A leucine near the C-terminus of the target, an HTH-type transcriptional regulator protein, marked the spot where the first and third helices of a 71-residue minibinder came together on its surface. Every structure and outcome described here was predicted by computation, and none was measured in an experiment.

The target sequence was: MGTRKKTERTNGPRHHIRDWRKYRGLTQEQLAGRLGVVTSSVSQLETGKQGYSQPMLEAIAEALGCEPADLLNVDPFKEGEVIDLMRLIDDRNRDQAIRVLRALTGTGS

The starting binder sequence was: SNLTPREKLQVILLSLYYLIMAPAEPGLSPKEAVEKGQKRAEKYLRRNMGKKAKAMIKFARKNFKIILALQ

Co-folded model of the target and the binder:
């Protein structure tokens, strides 16, 4: 059960883990250190040669400051600012954010 | 030259991002804080959006005019 071919049914890995690591400015060694794994484990996860468990995906998301679903579905170089914005919205700024979004997207004016 | 709906949404959210991220500098009026956010958003778009940057900056300026009017 060694290395699985990445192109069996898909074109490359079905996730953006490497993109998120690069977007956060971390090396594979730095991410591995945060996860408590060897660097080659990060390399194999990123290339799709090794699968990830749900706990590992959650650990990676915590280390990279995003959600597990973002690692799977979001290219951070295209939408990272959007994802980071959604995390900045909190109780202090929510009413302002909603008011501005309605004004910029709505037809209420 | 025309922005897709997804590109427009990206610029709207980026405009809001830089509005929220506007520095908490003492002494800035609300207007000055909005204008600083606008300059930072335009700089980001100029650096990162390639051929679309000009159109996105034009749209961002429209967004920041609306934001300023809310003040």

That leucine, Leu104, lay against Ile12, Asn63, Ile66 and Ile67 of the binder. The binder's first helix also ran across the target's hydrophobic Leu85 and Leu88 and its acidic Glu81 and Asp84. Each design made a single edit to the working design, meaning the best sequence so far, which at the outset was the starting binder.

The first design changed Leu70 to Gln in the binder's third helix, where the leucine had rested on Val100 and Ala103 of the target. The binder with this edit was predicted to be far weaker than the working design. It could not be placed on the target with confidence, so no new contacts could be assigned. A polar amide was probably a poor cover for these nonpolar side chains.

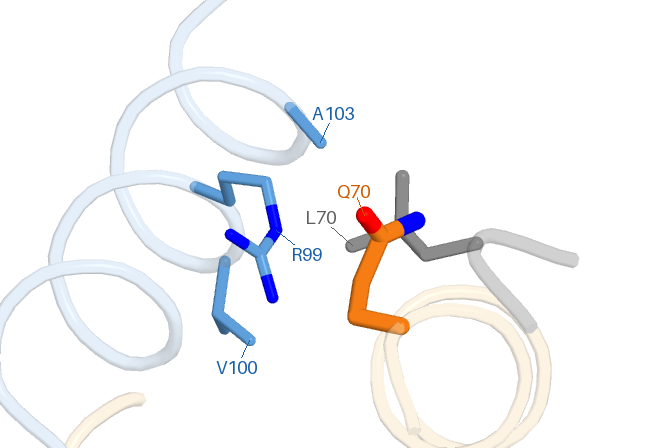
Leu70 to Gln is shown with the old side chain in gray, the new one in orange, and target residues Arg99, Val100 and Ala103 in blue. Only one of the repeated predictions is pictured each time, with dashes for its possible hydrogen bonds; the text goes by what most predictions agree on, which may be fewer bonds.

In the first helix, Gln10 to Glu altered a binder residue that had only grazed the target's Lys78. Here the edit lowered predicted binding, and no reliable arrangement of the complex emerged. Since the two side chains are nearly the same shape, the likely cause was the added negative charge near an acidic stretch of the target, or the loss of the amide's hydrogen-bond donor.

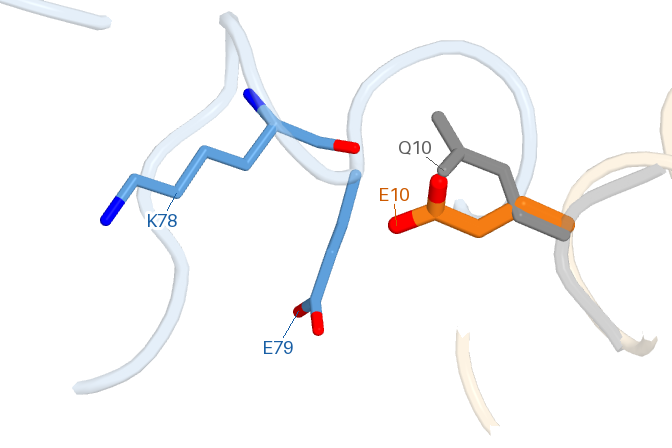
Gln10 to Glu is overlaid on the earlier design's pose, beside target Lys78 and Glu79.

Asn63 to His replaced a third-helix residue that had leaned on the target's Leu104. According to the structural model, the edit greatly decreased binding, and the binder's position became uncertain. The imidazole ring may have been too bulky for a space that accommodated a small amide.

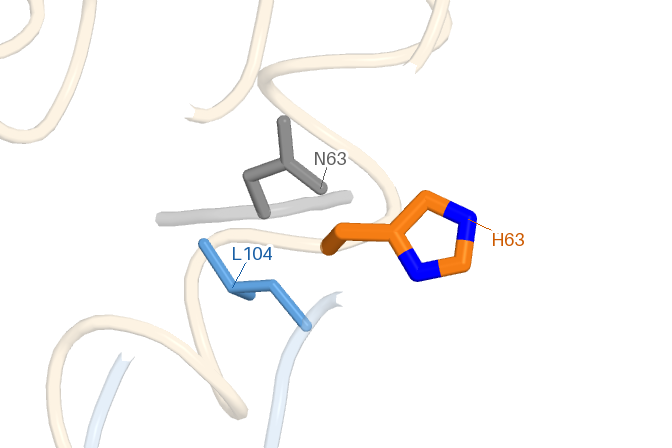
Asn63 to His is superimposed on the earlier design's pose, next to target Leu104.

Another design changed the same neighbor of target Leu104, this time Asn63 to Tyr. The variant was computed to be much looser than the working design, with no dependable binding mode. Tyrosine offers more nonpolar surface to a leucine than asparagine does, so this result, taken with that for histidine, suggested that limited room mattered more here than hydrophobicity.

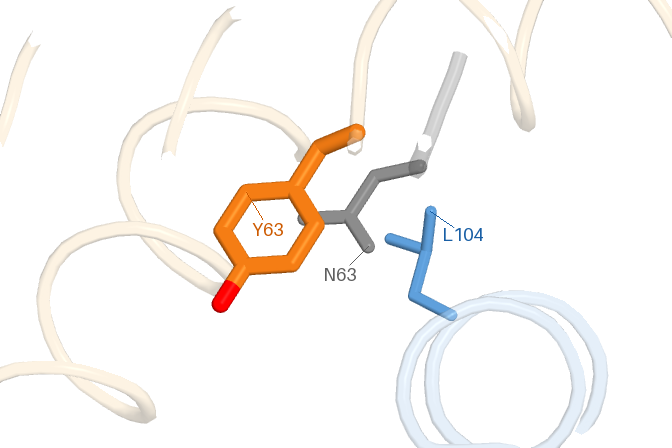
Asn63 to Tyr is shown with target Leu104.

Tyr17 to Asn shortened a first-helix side chain that had lain across Asp84 and Leu88 of the target. For this binder, the edit was predicted to hinder binding severely. No trustworthy complex was obtained, but asparagine plausibly lacked the reach to engage the surface that tyrosine had covered.

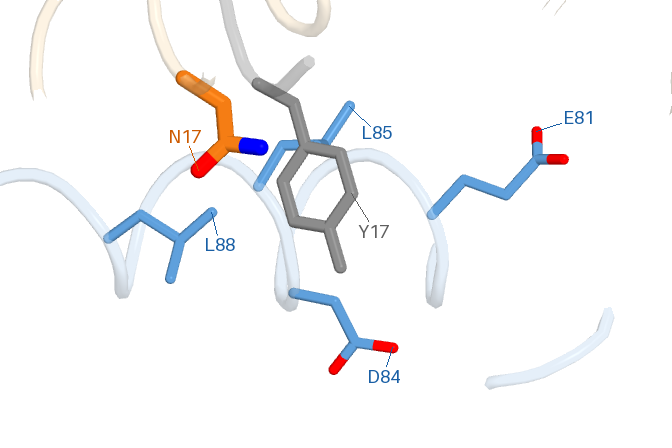
Tyr17 to Asn is shown among target Glu81, Asp84, Leu85 and Leu88.

In the third helix, Ile67 to Glu changed a residue seated against the target's Val100 and Leu104. The binder carrying glutamate was expected to be far weaker than the working design, and its placement was unresolved. Burying a carboxylate against hydrocarbon removes its water without supplying a partner, which probably accounted for the loss.

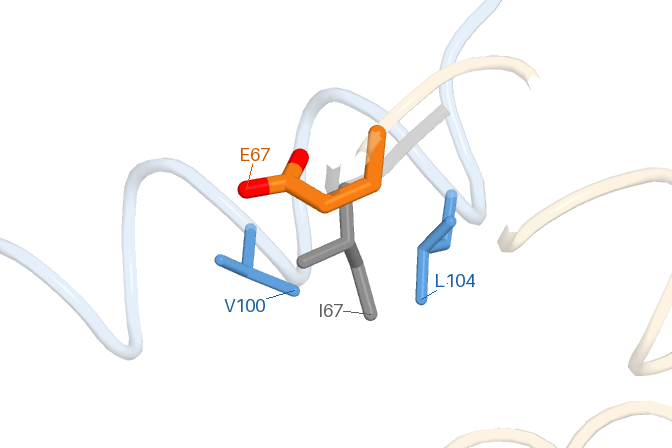
Ile67 to Glu is laid onto the earlier design's pose, with target Val100 and Leu104.

Leu19 to Asp concerned a first-helix residue that had made only glancing contact with Gln96 and Val100 of the target. Here the edit reduced modelled binding and left the binder without a well-defined position. So marginal a contact did not readily explain the result, although aspartate's charge and its poor tendency to form helices were both possible causes.

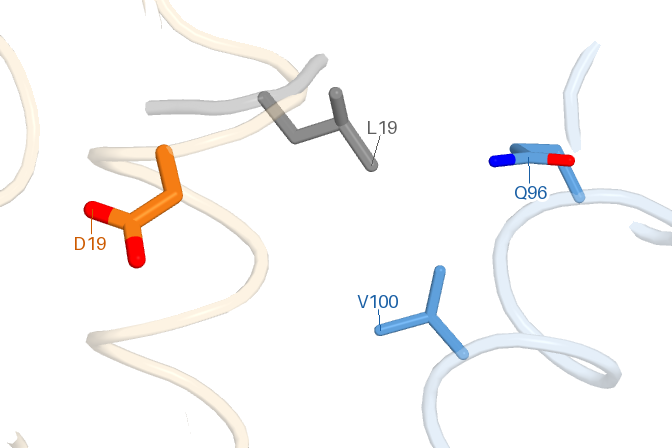
Leu19 to Asp is shown near target Gln96 and Val100.

With the starting sequence still the working design, Ile20 to Leu altered the adjacent binder position, where isoleucine had brushed the target's Leu85, Ile89, Asn93 and Ala97. In the structural model, the edit increased binding, and it was carried forward. Leu20 settled against Leu88 and Asn93 of the target. Leucine branches one carbon farther from the backbone than its isomer, which probably brought its bulk closer to the target and also suited the helix.

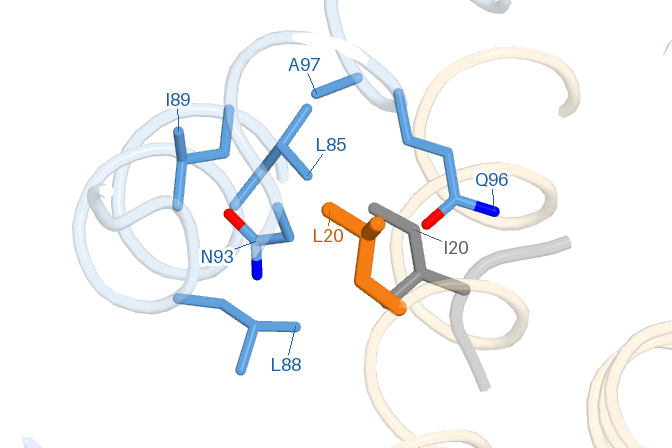
Ile20 to Leu is shown with target Leu85, Leu88, Ile89, Asn93, Gln96 and Ala97.

On that background, Tyr17 to Lys replaced a ring that now contacted the target's Asp84, Leu85 and Leu88. The variant was predicted to be far tighter and became the working design. Lys17 kept the packing against Asp84 and Leu85, formed a salt bridge with Asp84, and made a hydrogen bond to target Tyr23, although it also approached the like charge of target Arg24. Elsewhere, binder Gln10 gained a hydrogen bond to the backbone of target Phe77, while Tyr44 and Asn48 of the binder's second helix met Tyr23 and Phe77, respectively. Binder Leu20 lost its contact with target Leu88. Lysine seemed to combine the reach that asparagine lacked with a complementary charge, and the broader interface may have contributed as well.

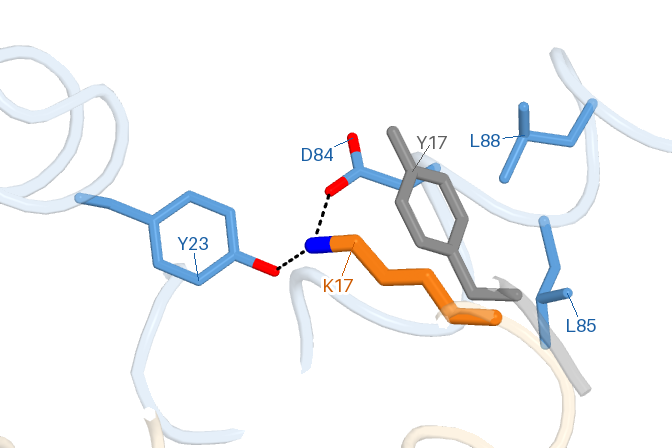
Tyr17 to Lys is shown with target Tyr23, Asp84, Leu85 and Leu88.

Tyr44 to Trp enlarged the second-helix residue that had come to rest on the target's Tyr23. For this binder, the edit helped predicted binding, and it joined Leu20 and Lys17 in the working design. Trp44 lay against both Tyr23 and Phe77 of the target and formed a hydrogen bond to the Tyr23 backbone, while binder Leu13 gained contact with target Glu81. The indole probably suited the site because it could span both aromatic residues while offering an NH donor.

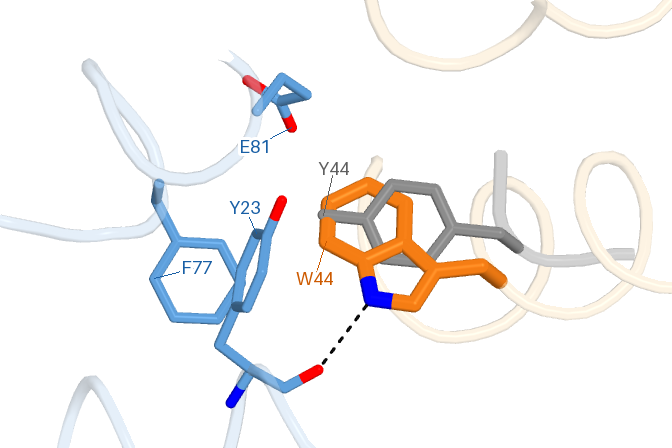
Tyr44 to Trp is shown beside target Tyr23, Phe77 and Glu81.

Asn63 to Tyr was then applied to this working design, in which the asparagine still touched target Leu104. The binder with tyrosine was predicted to be much weaker, and once more no credible docked arrangement was found. The contacts acquired elsewhere apparently could not offset a large ring at this position.

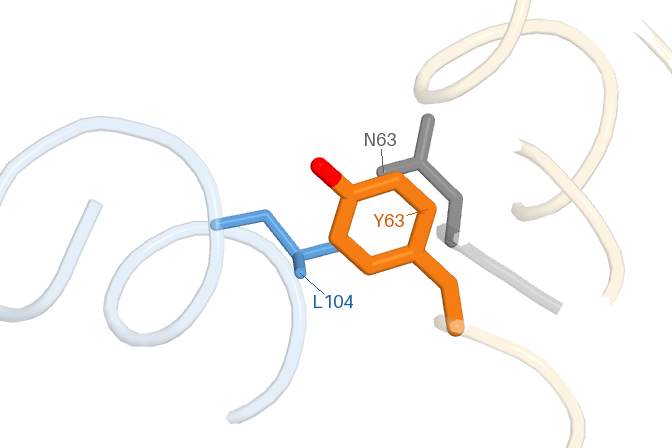
Asn63 to Tyr is drawn alongside target Leu104.

Leu20 to Thr changed a first-helix residue that by this stage sat against the target's Ile89 and Asn93. Here the edit sharply lowered computed binding, and the geometry of the complex could not be established. Threonine branches close to the backbone as isoleucine does, but is smaller and more polar, so the series at this position suggested a need for nonpolar bulk held farther out from the helix.

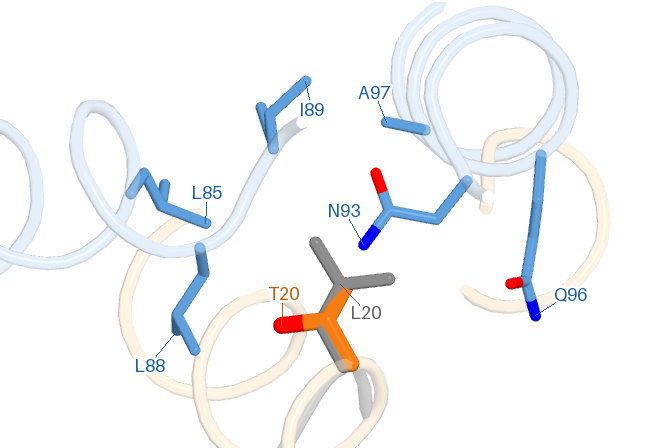
Leu20 to Thr is overlaid on the earlier design's pose, among target residues including Leu88, Ile89 and Asn93.

Leu16 to Val trimmed a first-helix side chain nestled among the target's Leu85, Ala97, Val100 and Leu101. According to the model, binding was essentially unaffected, and the working design kept leucine. Val16 retained the contacts with Leu85 and Leu101, while binder Leu19 gained one with target Val100 and binder Leu20 lost its contact with target Ile89. Leu19 may have partly compensated by covering surface that valine no longer reached.

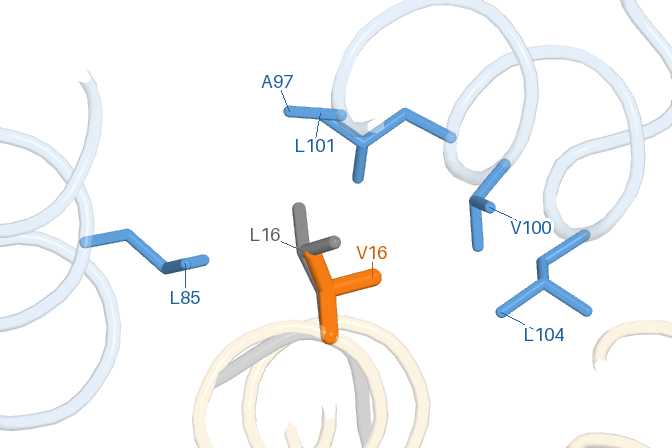
Leu16 to Val is shown with target Leu85, Ala97, Val100, Leu101 and Leu104.

Leu19 to His returned to the binder residue that skimmed Gln96 and Val100 of the target. The variant's predicted binding was on par with that of the working design, and the edit was not adopted. His19 formed a hydrogen bond to Gln96, but at the rim of an interface such a bond may merely replace one to water. The contrast with aspartate implied that polarity itself was tolerated here.

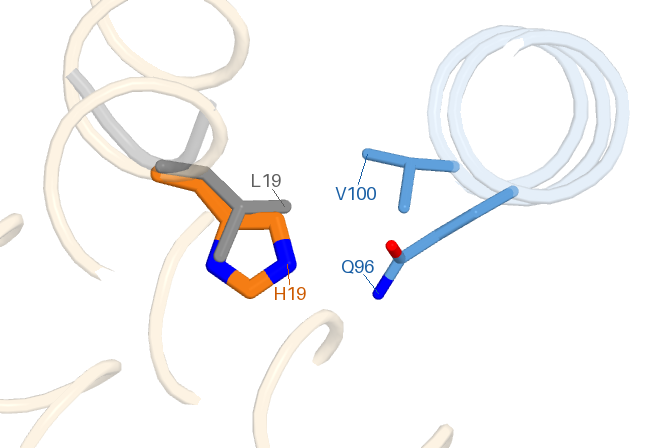
Leu19 to His is shown next to target Gln96 and Val100.

Leu14 to Ala cut back a first-helix side chain that had pressed against the target's Glu81. For this binder, the edit strongly hindered modelled binding. Ala14 scarcely reached Glu81, and binder Gln10 lost a hydrogen bond that it made to the same residue in the working design. Binder Leu20 and Trp44 also parted from target Ile89 and Phe77, respectively. These scattered losses suggested that the leucine helped to seat the binder as a whole.

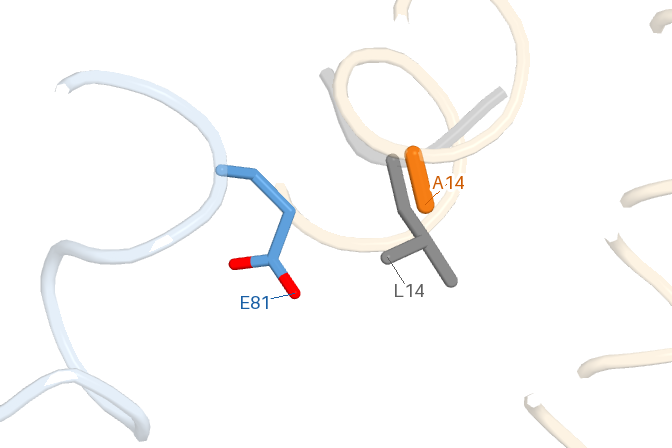
Leu14 to Ala is shown with target Glu81.

Leu14 to Arg put a positive charge in place of the same leucine that lay against target Glu81. The binder with arginine was predicted to be far weaker than the working design. Arg14 did form a salt bridge with Glu81, but binder Gln10 lost its hydrogen bonds to Glu81 and the backbone of target Phe77, and binder Leu13 came away from target Leu85. As with alanine, departing from leucine's shape appeared to disturb neighboring contacts, at a cost the ion pair did not repay.

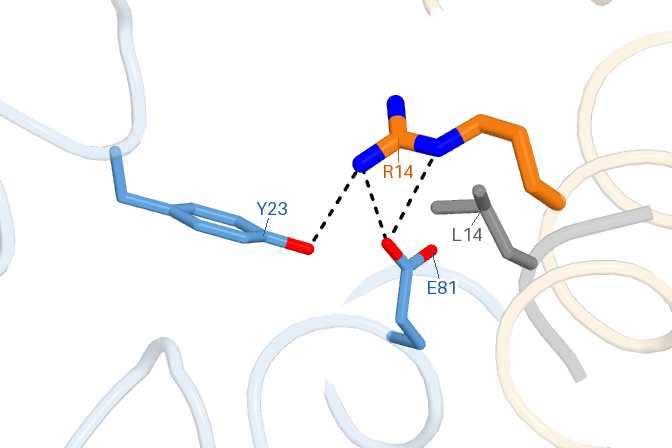
Leu14 to Arg is shown with target Tyr23 and Glu81.

The best design overall carried Ile20 to Leu, Tyr17 to Lys and Tyr44 to Trp. It was predicted to bind far better than the starting binder, and its interface was modelled with confidence.

Its sequence was: SNLTPREKLQVILLSLKYLLMAPAEPGLSPKEAVEKGQKRAEKWLRRNMGKKAKAMIKFARKNFKIILALQ

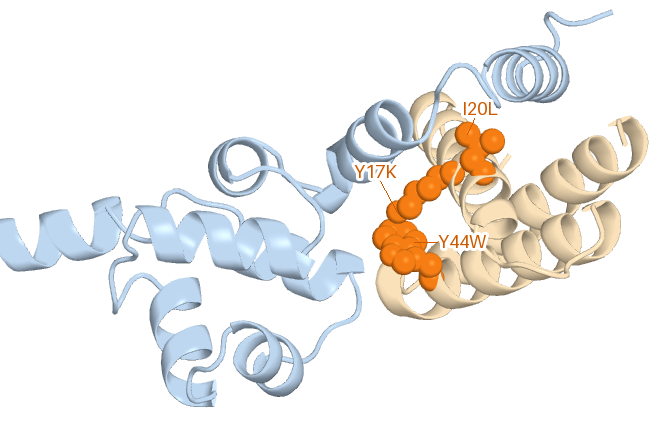
The whole complex is shown with the target in pale blue, the binder in pale orange, and the edited side chains Lys17, Leu20 and Trp44 as orange spheres.

Taken together, the predictions favored a binder that covered the target's hydrophobic surface and extended to its acidic and aromatic residues. On the binder's first helix, they favored a long, positive side chain at position 17 to pair with target Asp84, leucine at 14 against Glu81, leucine at 20 toward Ile89 and Asn93, and a neutral amide at 10 to bond with Phe77 and Glu81. Binder position 16 accepted leucine or valine, and the peripheral position 19 accepted leucine or histidine. On the second helix, tryptophan was preferred at 44 to span target Tyr23 and Phe77. On the third, the preference was for a compact residue at 63 beside target Leu104 and nonpolar residues at 67 and 70 over Val100. Binder Ile12, Leu13, Met21, Asn48 and Ile66 also lined the interface but were never varied. The predictions disfavored rings at binder position 63, acidic residues at 10, 19 and 67, short polar residues at 17 and 20, a polar amide at 70, and exchanging Leu14 for a very small or a positively charged side chain, even one that made a salt bridge.